This site on prefoldin subunit beta, from Archaea, mixes hydrophobic patches with crowded acidic and basic side chains across helices, a loop and strands. A binder must cover the nonpolar surface without leaving nearby charges or backbone groups short of partners.

Target sequence: MAEIPKNLEQQLLQFQQVQSQAQAIVQQRLQLELQLRETERALEEMAKLDEKAEVYKSVGAYLIRSEKEVLTKELEEKKETLEVRIKTFKKQEEKYTEQLKSMKTDIEGQLKGFQPSAG

Starting design, a 93-residue minibinder: SPARITIRIKYMISGDDDDDDEAVVIIEYPNGTQTLRFSSRRSARAFVRGYIEYLLARGIKVKVLLQVGGVVFQSNYDNPADAKRAARELRRQ

Here is the predicted structure of the unmutated complex.
Amino acid sequence: MAEIPKNLEQQLLQFQQVQSQAQAIVQQRLQLELQLRETERALEEMAKLDEKAEVYKSVGAYLIRSEKEVLTKELEEKKETLEVRIKTFKKQEEKYTEQLKSMKTDIEGQLKGFQPSAG
Amino acid sequence: SPARITIRIKYMISGDDDDDDEAVVIIEYPNGTQTLRFSSRRSARAFVRGYIEYLLARGIKVKVLLQVGGVVFQSNYDNPADAKRAARELRRQ
């Protein structure tokens, strides 16, 4: 069995490392998107209530009474913050995707040069 | 006064699919709890509407806690006349 060139082995290890980093960023974005959906659901339910409805914030084991208008504003601010953070992670993911594509092309080029002669 | 039953509705928010959120309904009796699972928010709300009407007709007061993440929406229903209000409030989407 032919021995793999040392620089190709290092490129494969680097590819795996960047891929792992990219996966971590995707997982973080997915968690933020879950929080965003949760916030959007709360805003949907808030919009269905009349002006006098009772709403609470859950803090640990406690329910702390709040007012519809105040809590709506807080949830809208949280939504905007989450949208900005998600956009930032998506830009990071695009950079990793481009980097991984470039690294894959380089590795494939070296693999073609390494392949045994067909003939 | 008659016993009061607390019904907690929790949405199980999903970020993966276009599927509706699953929901858990927890009914808190003075002597225990009952947990029911539903494949959608709509089916959970429909069950709770029917159960509220059933309980109110029997003189049992109901407190509903809708939990969405860190926010809890409380509604109280104390007599059979409140059944129409409960139906209206739980039907909205």

All structures and binding effects here are computed, and none is measured. Edits always refer to the binder and are made on the working design, the best so far.

## Trial 1: G15A/Q93D

Binder loop residues Gly15 and Gln93 graze the target, the first at Leu34 and Arg37, the second at Lys48. The predicted effect on affinity is beneficial, and this becomes the working design. Ala15 rests against Leu34, Asp93 remains peripheral, and binder Glu89 gains a hydrogen bond to the backbone of target Asp50. The added methyl may help by covering nonpolar surface, though its effect is not isolated.

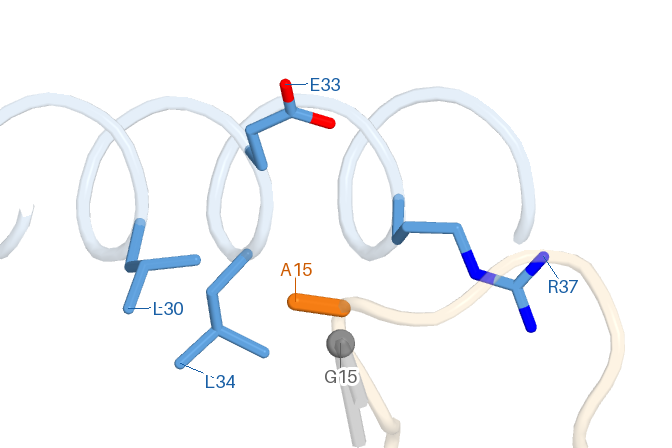
G15A near target Leu30, Glu33, Leu34 and Arg37, with the old side chain gray, the new one orange and target residues blue. Throughout, dashed lines are the polar contacts of just the one model drawn; the text follows the consensus of the predictions, so the two can differ.

## Trial 2: R41Q/V68A

Binder Arg41, in the first helix, lies against the target's own Arg41 and pairs with its Glu44; strand residue Val68 contacts target Arg41 and Ala42. Predicted binding trails far behind that of the working design. Gln41 hydrogen-bonds to target Arg41 but forfeits the salt bridge, and Ala68 meets the same partners with less bulk. Binder Tyr11 loses target Glu45 and Ile13 loses target Arg41, suggesting looser packing.

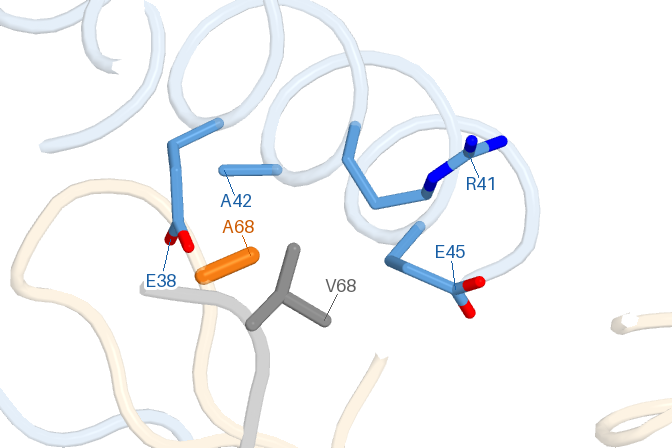
V68A beside target Glu38, Arg41, Ala42 and Glu45.

## Trial 3: V68Y/G70A

Val68 sits on target Arg41 and Ala42, while loop residue Gly70 bonds backbone to backbone with target Ser58. The pair seems, in the model, strongly unfavorable to binding. Ala70 keeps its bond. Tyr68 hydrogen-bonds to target Glu45, but the same Tyr11 and Ile13 contacts vanish. With both smaller and larger replacements accompanying these losses, position 68 may need something of valine's size.

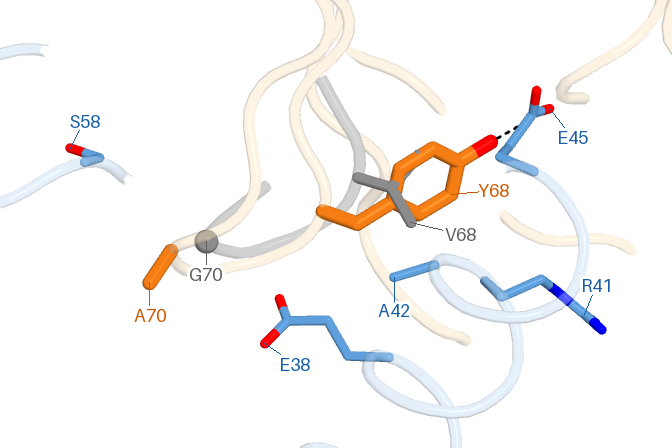
V68Y/G70A with target Glu38, Arg41, Ala42, Glu45 and Ser58.

## Trial 4: D17P/F73I

Loop residue Asp17 forms a salt bridge and backbone hydrogen bond with target Arg37. Strand residue Phe73 covers target Ala42, Glu45, Met46, Leu49 and Val55. The binder ends up with about the same predicted affinity, and the edits are dropped. Pro17 only brushes Arg37, and Ile73 retains just Glu45 and Leu49, so neither the charge pair nor the ring appears essential.

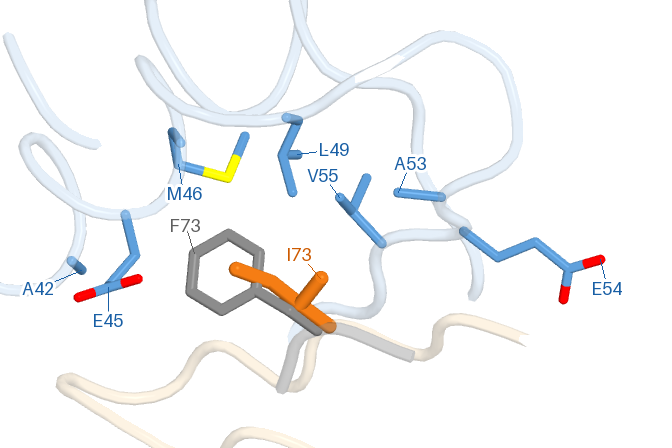
F73I among target Ala42, Glu45, Met46, Leu49 and Val55.

## Trial 5: I13K/R45T/D93N

Loop residue Ile13 nestles among target Leu34, Arg37, Glu38 and Arg41. Helical Arg45 pairs with target Glu45, and Asp93 skims target Lys48. These edits severely undermine the predicted interaction. No reliable bound arrangement emerges, so new contacts cannot be assigned. Placing lysine between arginines and removing a salt bridge are both plausible causes.

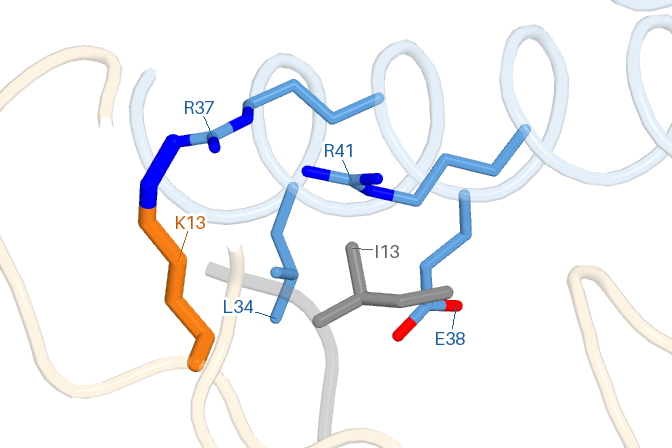
I13K near target Leu34, Arg37, Glu38 and Arg41.

## Trial 6: D19W/Q74R/R91W

In the loops, Asp19 makes a backbone hydrogen bond with target Arg37, and Arg91 leans on target Lys48. Strand residue Gln74 hydrogen-bonds to target Glu54 and contacts Tyr56. The expected effect on affinity is detrimental. Arg74 adds a salt bridge to Glu54 and a hydrogen bond to Tyr56, but neither tryptophan finds a lasting partner, and binder Arg45 loses target Glu45. The losses apparently outweigh the gains.

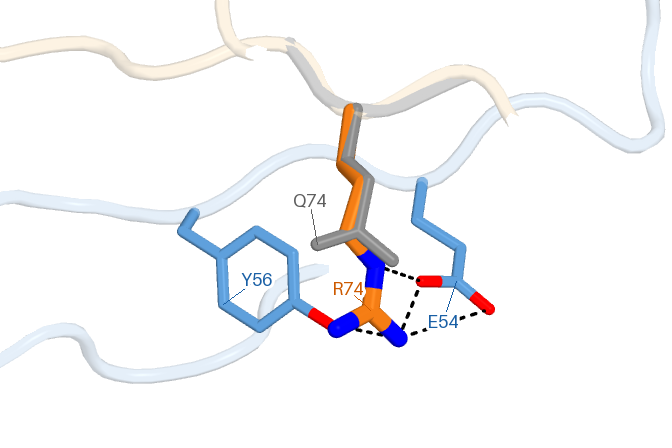
Q74R beside target Glu54 and Tyr56.

## Trial 7: A15S/R91E

Ala15 rests on target Leu34, and Arg91 on target Lys48. Computed binding falls short of the working design's. Ser15 trades its packing for a backbone hydrogen bond to target Arg37, which loses its salt bridge with binder Asp21. Glu91 hardly reaches Lys48 despite its opposite charge. A polar side chain may be a poor cover for the leucine.

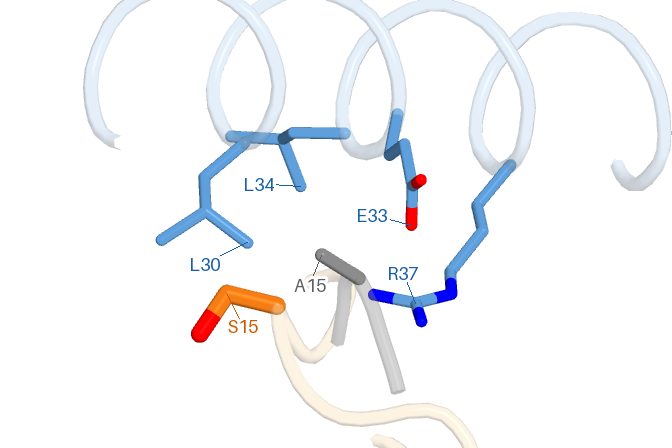
A15S near target Leu30, Glu33, Leu34 and Arg37.

## Trial 8: D16Q/V71R/D93E

Strand residue Val71 fits against target Ala42, Leu71 and Leu75, while Asp16 and Asp93 lightly touch target Arg37 and Lys48, respectively. The combination is predicted to be highly unfavorable to binding. The binder cannot be placed with confidence. Arg71 is the likeliest cause, since it brings a long, charged side chain to a nonpolar patch.

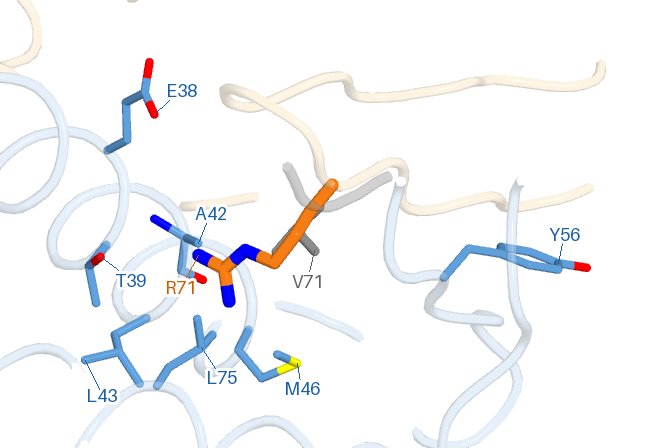
V71R laid onto the earlier design's pose, near target Ala42, Leu43, Met46 and Leu75.

## Trial 9: A15L/Q74A/R92Q

Ala15 contacts target Leu34, Gln74 engages target Glu54 and Tyr56, and loop residue Arg92 grazes target Lys48. The binder ends up binding better in the model, and all three edits are carried forward. Leu15 spreads over target Leu30, Glu33 and Leu34, a likely source of the gain. Ala74 gives up the side-chain hydrogen bond but keeps the backbone bond to Glu54 and the Tyr56 contact. Gln92 stays marginal.

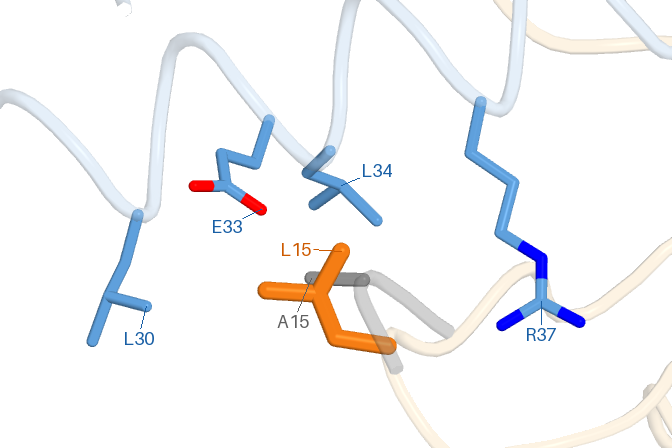
A15L beside target Leu30, Glu33, Leu34 and Arg37.

## Trial 10: S75G/R91T

Strand residue Ser75 brushes target Leu49 and Ala53, and Arg91 now only skims target Lys48. With these edits, the modelled interaction is weakened. Neither new residue holds a contact, and binder Glu89 leaves Leu49. These small changes explain little, although glycine may make the strand too flexible.

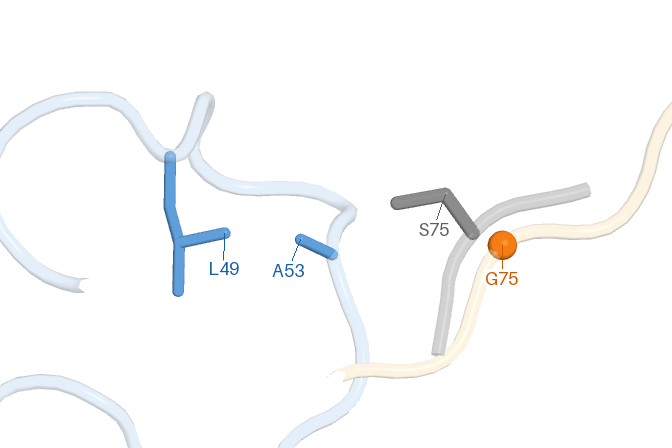
S75G near target Leu49 and Ala53.

## Trial 11: L15F/V72T

Leu15 covers target Leu30, Glu33 and Leu34. Strand residue Val72 pairs with the backbone of target Tyr56 and touches Leu63. The predicted effect on affinity is sharply detrimental. Both replacements keep these partners, and Phe15 adds a backbone bond to target Arg37, while binder Val71 loses target Ala42 and Glu89 loses target Leu49. The contacts leave the large drop unexplained; a rigid ring or a hydroxyl beside Leu63 could be responsible.

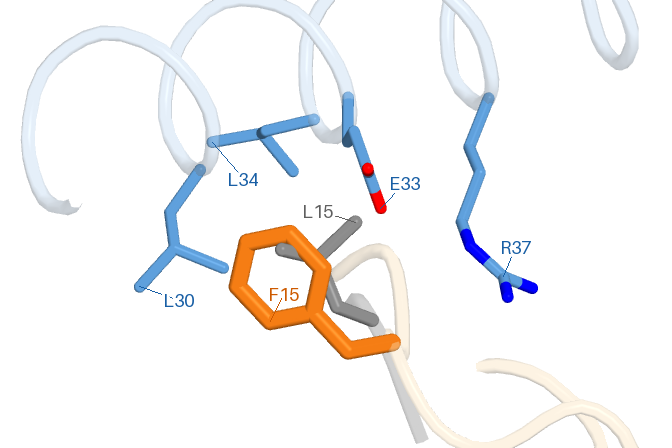
L15F beside target Leu30, Glu33, Leu34 and Arg37.

## Trial 12: V72M/F73L

Val72 contacts target Tyr56 and Leu63, and Phe73 covers the patch around target Met46, Leu49 and Val55. Predicted binding resembles that of the working design, which is retained. Met72 keeps the backbone bond and adds packing on Tyr56, while Leu73 preserves the ring's partners except Ala42. Both positions seem to accept other nonpolar side chains of moderate size.

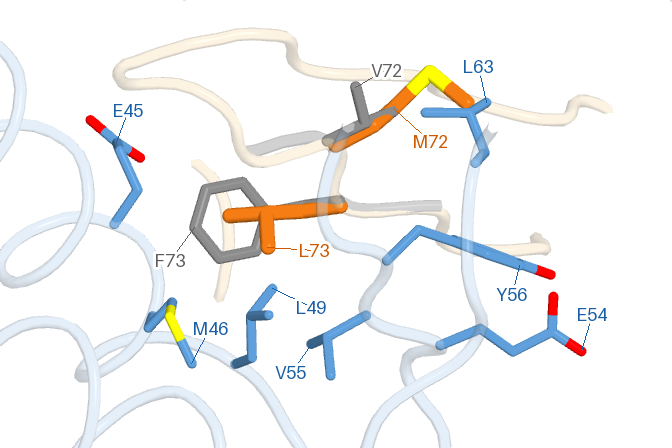
V72M/F73L with target Glu45, Met46, Leu49, Val55, Tyr56 and Leu63.

## Trial 13: F73I/E89W

Phe73 occupies the same patch, while Glu89, in the second helix, touches target Leu49 and lies near the like-charged Asp50. The pair appears favorable to predicted binding and joins the working design. Ile73 contacts target Glu45 and Leu49, and Trp89 lies across Leu49 and Asp50. Binder Ser75 and Tyr77 now hydrogen-bond to Asp50, and Arg85 settles against it. Because F73I was part of a neutral pair earlier, replacing a repelling charge with a broad ring is the likelier benefit, though E89W is not tested alone.

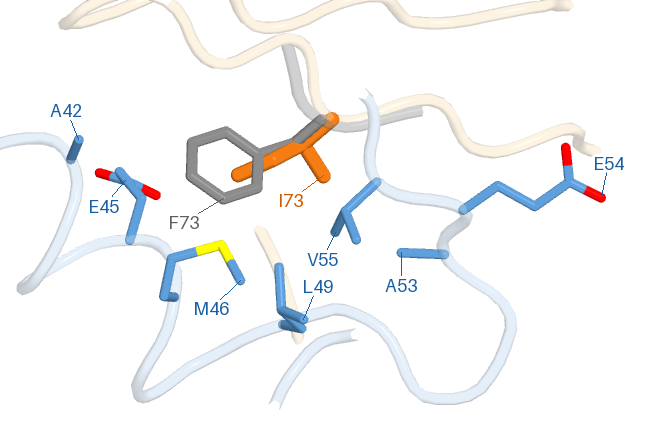
F73I near target Ala42, Glu45, Met46, Leu49 and Val55.

## Trial 14: I13V/D17P/K63R

Ile13 contacts target Leu34, Arg37, Glu38 and Arg41; Asp17 and strand residue Lys63 have no persistent partner. The binder is expected to bind about as well as before, and the edits are not kept. Val13 loses only Leu34, Pro17 brushes Arg37, and Arg63 grazes target Glu54 and Tyr56. A shorter branched side chain seems sufficient at position 13.

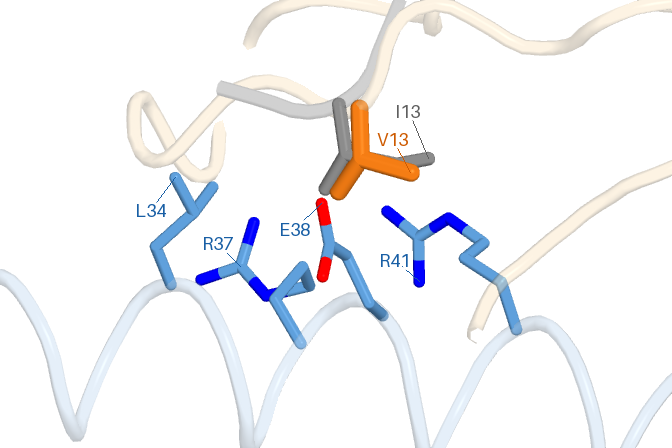
I13V among target Leu34, Arg37, Glu38 and Arg41.

## Trial 15: I73W/R85W

Ile73 touches target Glu45 and Leu49. Helical Arg85 lies along target Asp50, Glu51 and Lys52, forming a salt bridge with Asp50. These edits greatly undermine the computed interaction. Trp73 reaches all of phenylalanine's former partners, but Trp85 scarcely meets Asp50. Binder Ser75 also loses its bond to Asp50, and Arg88 its salt bridge to Glu51. Disruption of this polar network, or crowding at 73, may be responsible.

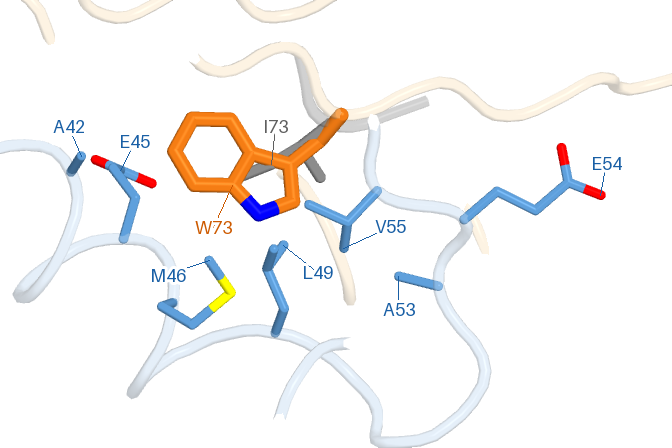
I73W among target Ala42, Glu45, Met46, Leu49 and Val55.

## Trial 16: I13V/K63R/S75N

Ile13 sits between target Leu34 and Arg41, Lys63 is unengaged, and Ser75 hydrogen-bonds to target Asp50. No effect on affinity is expected, so the working design stands. Val13 keeps target Arg37 and Glu38, Arg63 pairs with target Glu54, and Asn75 touches Asp50 and Ala53 without the hydrogen bond. The gains and losses may be minor or may cancel.

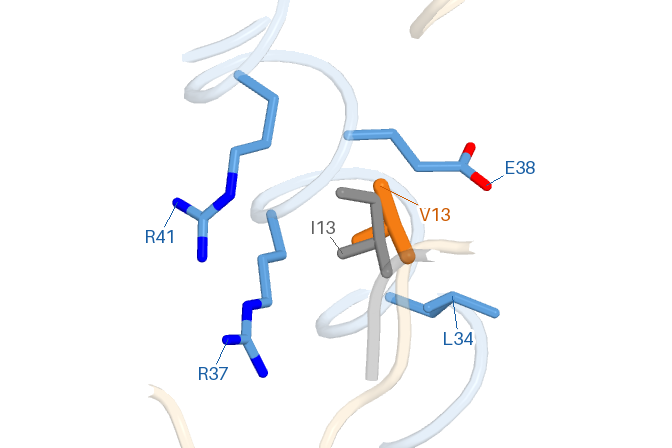
I13V near target Leu34, Arg37, Glu38 and Arg41.

## Trial 17: E53K/A81S

Binder Glu53 and Ala81, one in each helix, make no sustained contact with the target. Modelled binding matches that of the working design closely, and neither edit is adopted. The replacements also lack partners, which probably explains the tolerance, although binder Leu15 loses a backbone bond to target Arg37.

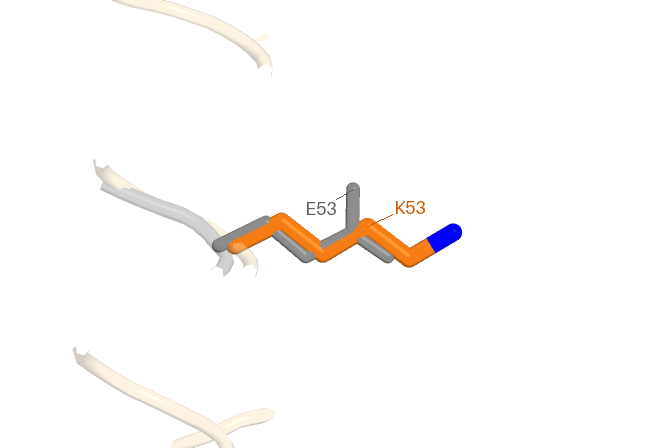
E53K, with no target residue close enough to be drawn.

## Trial 18: L15F/A74G/R85D

Leu15 covers target Leu30, Glu33 and Leu34 and bonds to Arg37 through its backbone. Ala74 meets target Glu54 and Tyr56, and Arg85 pairs with target Asp50. The set seems very unfavorable to binding in the prediction. Phe15 retains only the leucines, and Gly74 only its backbone bond. Asp85 puts a negative charge beside Asp50, and the bonds from binder Ser75, Tyr77 and Arg88 to that loop disappear. Repulsion probably contributes, though each edit removes something.

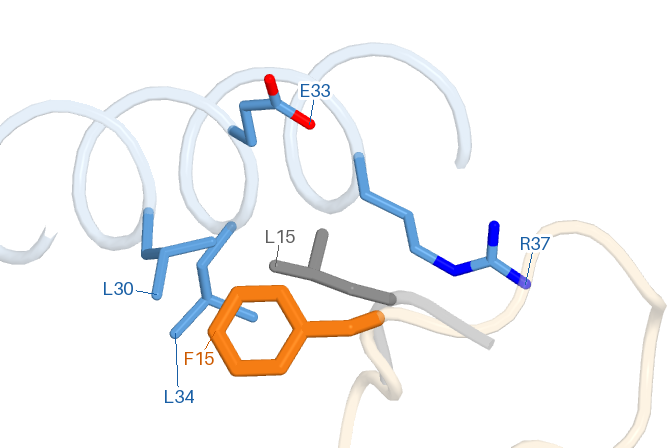
L15F near target Leu30, Glu33, Leu34 and Arg37.

## Trial 19: I13P/L15D/W89E

Ile13 and Leu15 cover the target helix around Leu34, and Trp89 covers target Leu49 and Asp50. The binder ends up with far weaker predicted binding. Pro13 touches only target Glu38, Asp15 disengages, and Glu89 restores the like charge near Asp50, which loses its hydrogen bonds from binder Ser75 and Tyr77. Nonpolar cover is lost in both regions, probably compounding the repulsion.

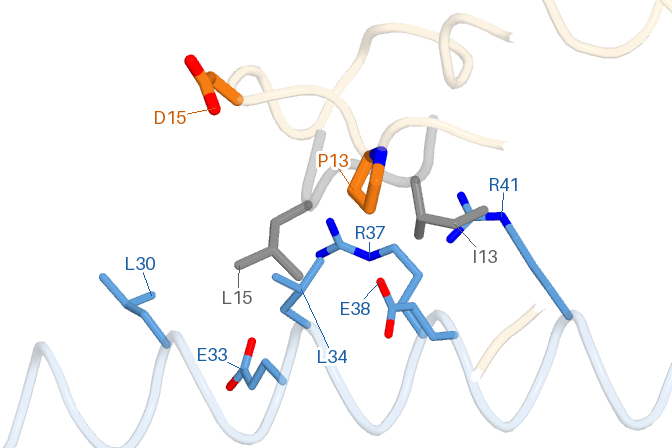
I13P/L15D near target Leu30, Glu33, Leu34, Arg37, Glu38 and Arg41.

## The resulting design

The best design comes from trial 13 and carries G15L/F73I/Q74A/E89W/R92Q/Q93D relative to the start. It is predicted to bind far better than the starting design, with a confidently modelled interface.

Final sequence: SPARITIRIKYMISLDDDDDDEAVVIIEYPNGTQTLRFSSRRSARAFVRGYIEYLLARGIKVKVLLQVGGVVIASNYDNPADAKRAARWLRQD

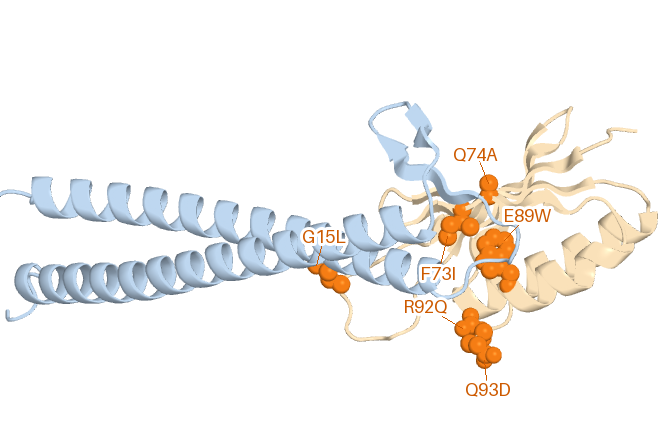
The whole final complex, with the target pale blue, the binder pale orange and side chains that differ from the start as orange spheres.

## What the target wants

The predictions favor a binder whose residues 70, 72 and 74 pair backbone to backbone with target Ser58, Tyr56 and Glu54. Nonpolar side chains support this strand: valine at 68 and 71, valine or methionine at 72, and isoleucine, leucine or phenylalanine at 73. Alanine suffices at 74.

Along the target helix, they favor isoleucine or valine at binder position 13 and leucine at 15, over target Leu30 and Leu34. Binder Arg41 pairs with target Glu44, and binder Arg45 and Tyr11 engage target Glu45. At the target's acidic loop, the preferred arrangement has binder Trp89 over Leu49 and Asp50, Arg85 and Arg88 opposite Asp50 and Glu51, and Ser75 and Tyr77 hydrogen-bonding to Asp50.

The predictions disfavor variants with charges at binder positions 13, 15 or 71, acids at 85 or 89, glycine at 74 or 75, a resized side chain at 68, phenylalanine at 15 or tryptophan at 73. Because every trial combines edits, these single-position preferences remain inferences.